Editing a nanobody against a DUF5655 domain-containing protein

The target was a DUF5655 domain-containing protein from Alphaproteobacteria, and the sequence used may represent just one of its domains. The binder was a nanobody, a single antibody domain with three binding loops, CDR1 to CDR3. Its residues are numbered sequentially along the chain, not by an antibody scheme. All structures and outcomes here were computed from predicted interfaces, and none was measured.

Target sequence: MKFAQSLGSDVEIAPKKTSVSLRRKKQFALITPAIKTRIDLGVALKGEEPTARLETYNAMCSHRIRLEAVSDFDDDAKGWVKDAYSRSG

Starting nanobody: QVQLVESGGGVVQPGRSLRLSCAASGSTSLIILMGWYRQAPGKQRELVASIVVLIGITNYADSVKGRFTISRDNSKNTMYLQMNSLKPEDTAVYYCYAGAKLPYSDYDIELYEYWGQGTQVTVSS

Here is the predicted structure of the unmutated complex.
Amino acid sequence: MKFAQSLGSDVEIAPKKTSVSLRRKKQFALITPAIKTRIDLGVALKGEEPTARLETYNAMCSHRIRLEAVSDFDDDAKGWVKDAYSRSG
Amino acid sequence: QVQLVESGGGVVQPGRSLRLSCAASGSTSLIILMGWYRQAPGKQRELVASIVVLIGITNYADSVKGRFTISRDNSKNTMYLQMNSLKPEDTAVYYCYAGAKLPYSDYDIELYEYWGQGTQVTVSS
């Protein structure tokens, strides 16, 4: 996957009881299984204006992107993850 | 439930390559994380590489960076580990790992661990 190689080598993948945390010095993304095949991709983008796709989420990850298929992880979603990654370092 | 089956292990000379495969079956749409761990005799099991399913973010142990590549086929429930420039120190049993949600209830979001049976990789002259 080209996107994975576009992030730095300092990413830690930390499985937790209900989620998988992506971290540098701090958490920048959180992958949470939801109903059936939906994945909630939390991103730490405090201050970003919400949209239909970039929803308000919680204090740990300010926003959420809902993913139901590989195609939902598109250029917009990749851009938001890259932004969160950049802010966490 | 998820079942994991590894293949591709064997005996090879130093400097050669092997490709490991892990075929997943069962409730595979619920898999969030996959990876490879290894355990050499007398040592603790250690992470080799992992991949976050769907988004493709990867992580590697320092000892294998630049030599090993984890990948996953988008159309299949199969994960691969391409192991290049093998060294005697890479000799171990390699285990496929998956973290997945159970398909019971929308309210049960716990991530459960699934392991393969292991495949032996031996690197020797």

The site was largely hydrophobic, built from strands with a helix and several loops alongside. Binder CDR1 lay against target P15, V20 and P33. CDR2 covered target F3, L7, I13, I31, I39, L67, V70 and F73. CDR3 met the more polar target loop from K17 to S19, as well as P33 and A34. Each mutant was built from the best design so far, called the reference, and compared with it. The starting nanobody was the first reference.

1. K101D, in CDR3, was predicted to weaken binding. The lysine had rested against target P33 and hydrogen-bonded to the backbone of target A34, whereas the mutant could not be placed on the target with confidence. Aspartate is much shorter and cannot donate a hydrogen bond from its charged side chain, so it probably could not take over either role. The edit was dropped.

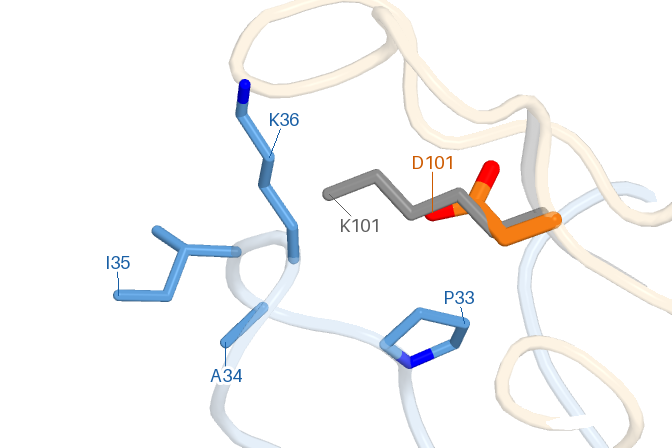
K101D beside target P33, A34, I35 and K36, with the old side chain in gray, the new one in orange and target residues in blue. The close-ups each come from a single predicted structure, whose polar contacts are dashed; a bond that most other predictions lack is treated as absent in the text.

2. G56D, in CDR2, left predicted binding about the same. Glycine and aspartate both only grazed A4 in a target helix, and elsewhere binder I32 gained contact with target V20. Position 56 seemed peripheral enough to accept a charge without profiting from it. The reference stayed as it was.

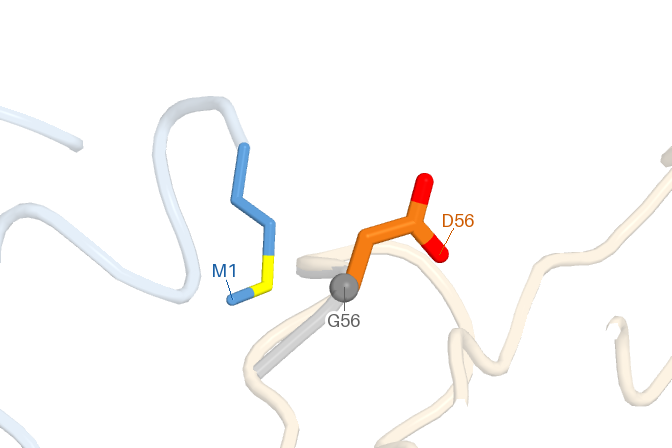
G56D shown with target M1.

3. The mutant carrying Y97A and L111I, both in CDR3, underperformed in silico. Y97 had brushed target P15, which alanine no longer did. L111 had touched target S19 and shared a backbone-to-backbone hydrogen bond with target K17, while isoleucine lay against P15 instead. Other contacts shifted too, with three gained and three lost. Isoleucine branches close to the backbone and may have disturbed the pairing with K17, but the two edits could not be separated. Neither was kept.

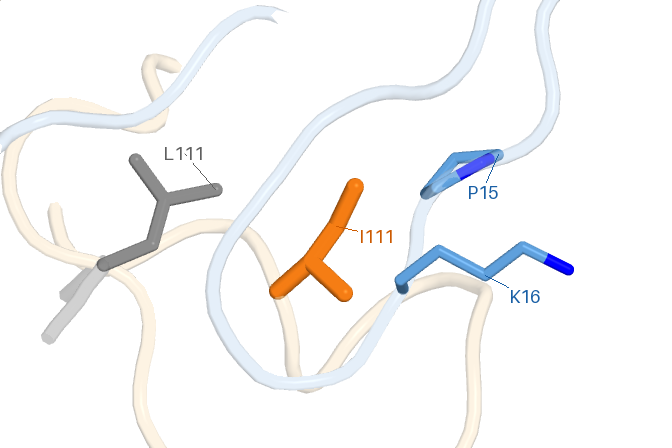
L111I near target P15 and K16, with the old binder laid onto the new pose.

4. With S50T in CDR2, the nanobody was predicted to bind worse. Serine had made only marginal contact with target I13, and the mutant had no reliable placement. Threonine's extra methyl group may have crowded this spot, although so faint a contact did not really explain the result. Serine stayed.

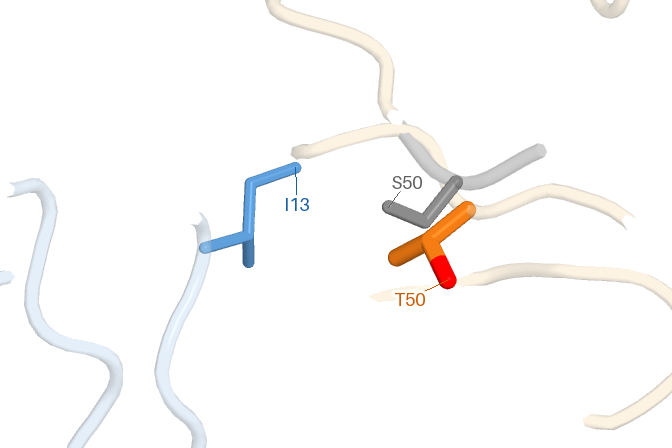
S50T next to target I13.

5. E110D, in CDR3, made no clear difference to predicted binding. Glutamate had both lain against target K17 and formed a salt bridge with it, and the shorter aspartate kept only the contact. The bridge apparently contributed little, as is common for ion pairs exposed to water. The reference was unchanged.

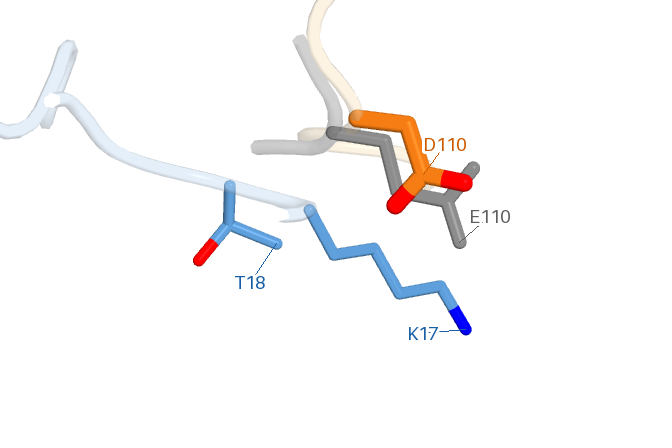
E110D with target K17 and T18.

6. N59Y, in CDR2, was predicted to bind far more weakly. Asparagine had sat against I13 on a target strand, but with tyrosine the complex could not be modelled confidently. A bulky, rigid ring may not have fitted where the small amide had approached the strand. The edit was discarded.

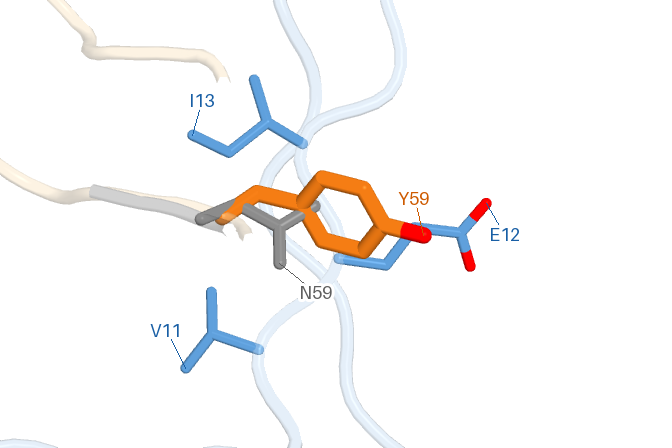
N59Y beside target V11, E12 and I13.

7. The CDR3 mutant I109M performed about as well as the reference in silico. Isoleucine had touched target T18, and the longer, more flexible methionine reached target A34 as well. The added contact brought no evident benefit, suggesting that this position tolerated either hydrophobic shape. Isoleucine was retained.

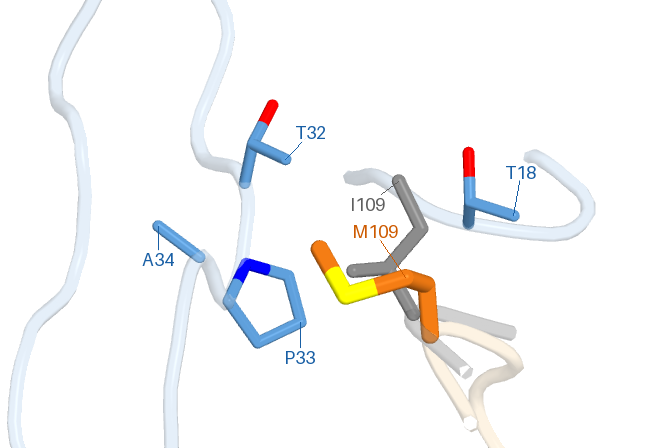
I109M among target T18, T32, P33 and A34.

8. Together, V52L in CDR2 and K101Y in CDR3 left predicted binding essentially level. Leucine kept valine's contacts with target I13 and I31 and added V20 and L22. Tyrosine kept target P33, added T18, S19 and V20, and traded lysine's hydrogen bond to the A34 backbone for bonds to the backbones of K16 and S19. Meanwhile, binder L33 lost target V20, and binder I109 moved from target T18 to A34. Gains and losses may have cancelled. At least in this pairing, position 101 did not need a positive charge, so reach and hydrogen-bond donation better explained what aspartate had lacked. Neither edit was carried forward.

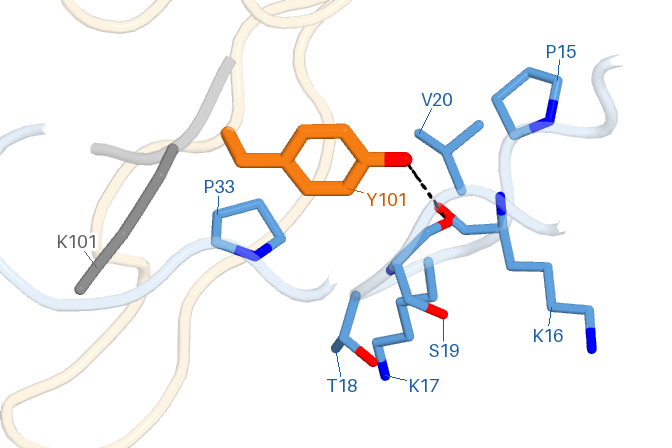
K101Y with target P15, K16, K17, T18, S19, V20 and P33.

9. L54R, in CDR2, was predicted to strengthen binding. Leucine had made hydrophobic contacts with target I39, L67 and V70. Arginine kept the one with I39 and formed hydrogen bonds to the backbones of target T37 and L67. Its long stem could likely still cover the isoleucine while its tip reached backbone carbonyls, a reminder that hydrophobic patches often have polar groups at their rims. This mutant became the reference.

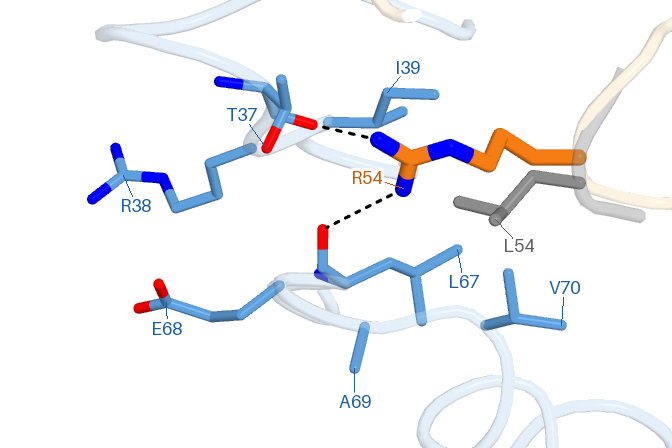
L54R with target T37, R38, I39, L67, E68, A69 and V70.

10. The CDR1 edit L30H underperformed by a wide margin in silico. Leucine had only skimmed K36 and T37 in a target loop, yet the histidine mutant yielded no trustworthy pose. Those light contacts did not account for so large a loss. Leucine may have helped to shape CDR1 itself, and it was kept.

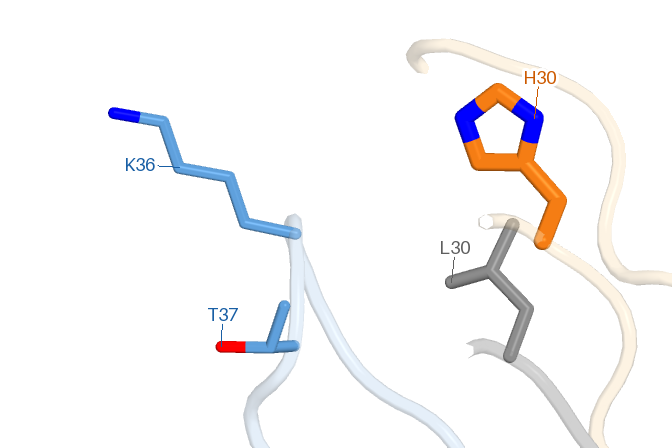
L30H near target K36 and T37.

11. With L111K in CDR3, the nanobody was predicted to bind much worse. In the current reference, leucine nestled against target T18, S19 and P33 while its backbone bonded to that of target K17. The mutant's position on the target was uncertain. Lysine may have brought a positive charge into a partly covered spot near target K16 and K17. Along with the earlier isoleucine mutant, this hinted that leucine's shape mattered as well as its hydrophobicity. The edit was rejected.

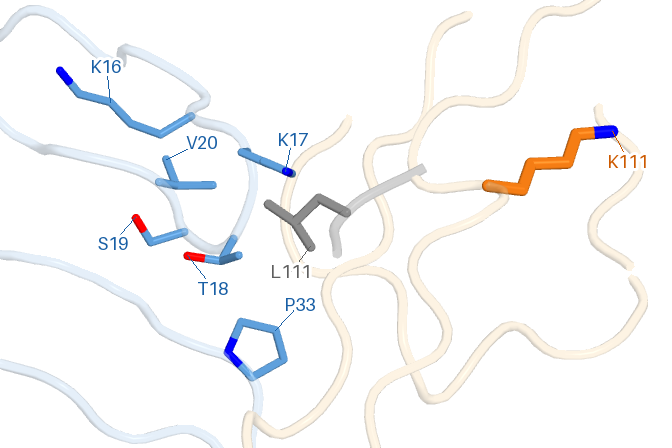
L111K with target K16, K17, T18, S19, V20 and P33, the mutant laid onto the earlier design's pose.

12. Combining G99I and E110D, both in CDR3, was predicted to tighten binding. Glycine had made no consistent target contact, and isoleucine just reached target P15. Aspartate again stayed against target K17 without the salt bridge. Binder I32, I55 and L111 gained contacts with target V20, L41 and K17, respectively, while binder L33 lost target P15 and V20, and binder K101 lost its bond to target A34. E110D alone had been neutral in an earlier background, which pointed toward G99I, perhaps through stiffening of the loop. However, G99I was never tested alone. Both edits entered the reference.

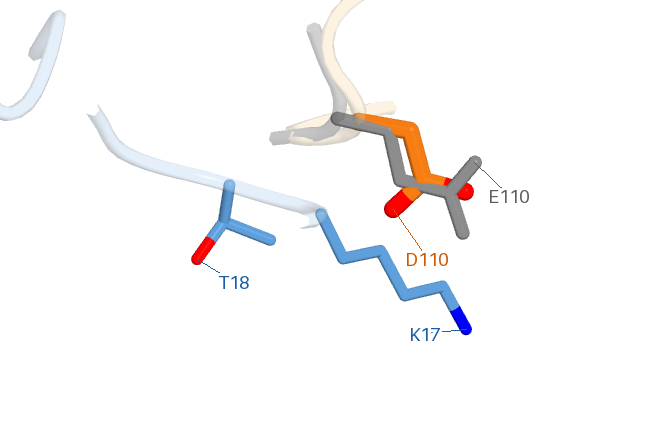
E110D alongside target K17 and T18.

13. Predicted binding hardly moved with I32L in CDR1. Both isomers lay against target V20 and P33, and leucine also touched target I39. This hydrophobic surface seemed to be served equally well by either, so the reference kept isoleucine.

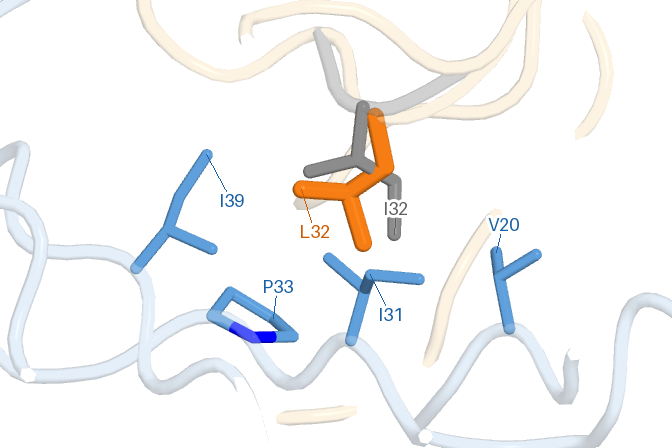
I32L among target V20, I31, P33 and I39.

14. The CDR2 mutant N59Q outperformed the reference in silico. Asparagine had touched target I13 and, in this background, hydrogen-bonded to the backbone of target V11. Glutamine bonded to the backbone of I13 instead and lay along both E12 and I13. Binder K101 also regained its bond to target A34. One extra methylene probably let the amide meet the strand more comfortably, without tyrosine's bulk. This mutant became the reference.

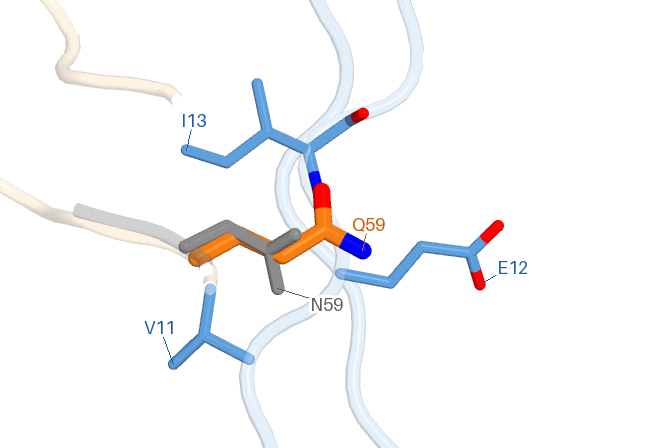
N59Q beside target V11, E12 and I13.

15. S29E in CDR1, paired with Q59N in CDR2, was predicted to bind more weakly. Glutamate made fuller contact with target T37 than serine had. Asparagine returned to its bond with the target V11 backbone, keeping its contact with I13 but giving up the I13 bond and the E12 contact. Since this undid the preceding gain, Q59N was the likelier cause, and the effect of S29E remained unknown. Both edits were dropped.

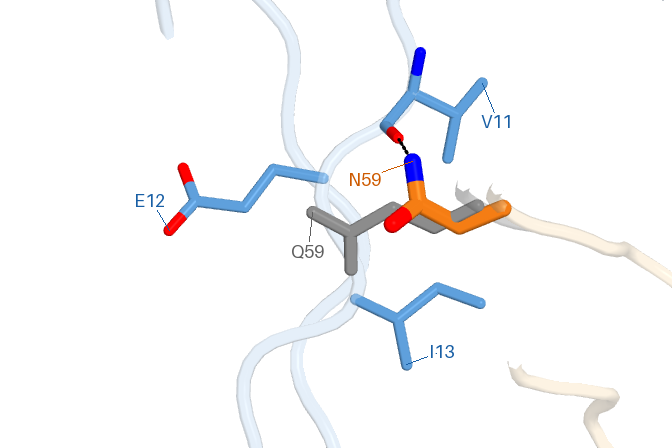
Q59N beside target V11, E12 and I13.

16. S29G, in CDR1, neither strengthened nor weakened predicted binding appreciably. Serine and glycine each made only glancing contact with target T37, so the hydroxyl seemed to do little at this edge of the site. The reference stood.

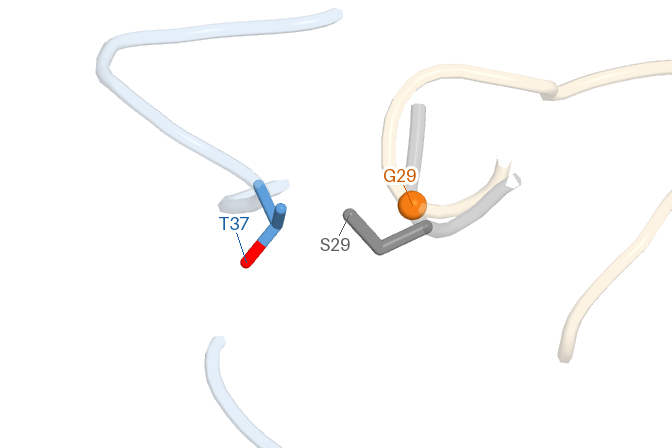
S29G near target T37.

The best design overall was mutant 14, which carried L54R, N59Q, G99I and E110D. It was predicted to bind far better than the starting nanobody, and its interface was modelled with confidence. That interface also included a hydrogen bond from framework K65 to the backbone of target S9, and a contact between binder D106 and target I35.

Final nanobody: QVQLVESGGGVVQPGRSLRLSCAASGSTSLIILMGWYRQAPGKQRELVASIVVRIGITQYADSVKGRFTISRDNSKNTMYLQMNSLKPEDTAVYYCYAIAKLPYSDYDIDLYEYWGQGTQVTVSS

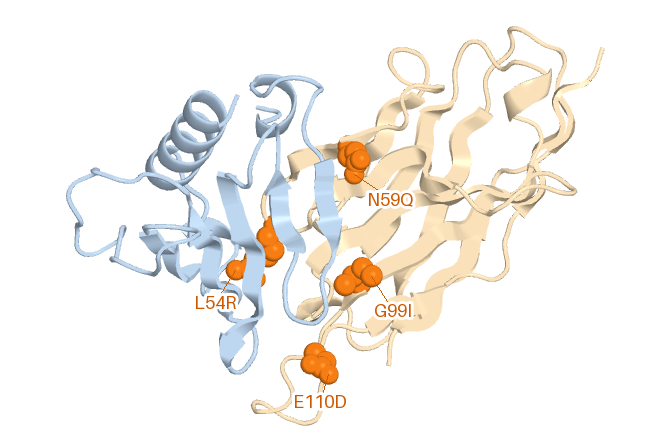
The whole final complex, with the target in pale blue, the binder in pale orange and side chains that differ from the start as orange spheres.

For this target, the predictions favored a hydrophobic center ringed by hydrogen bonds to the target's backbone. Aliphatic side chains at binder positions 32, 33, 52, 55 and 57 covered target F3, L7, I13, P15, V20, L22, I31, P33 and F73. Around them, the preferred binder residues were long and able to donate hydrogen bonds: arginine at 54 for target T37 and L67, glutamine at 59 for target I13, and lysine at 101 for target A34. Leucine at binder 111 suited the target's K17 loop, and isoleucine at 99 was favored in combination with aspartate at 110.

Binder positions 29, 32, 56, 109 and 110 each accepted a substitution with little predicted effect, and neither extra contacts nor the salt bridge to target K17 reliably helped. The predictions argued most strongly against tyrosine at binder 59, histidine at 30 and lysine at 111, and also against aspartate at 101 and threonine at 50. Because L30 and S50 scarcely met the target, they also favored caution in editing residues that merely look unimportant.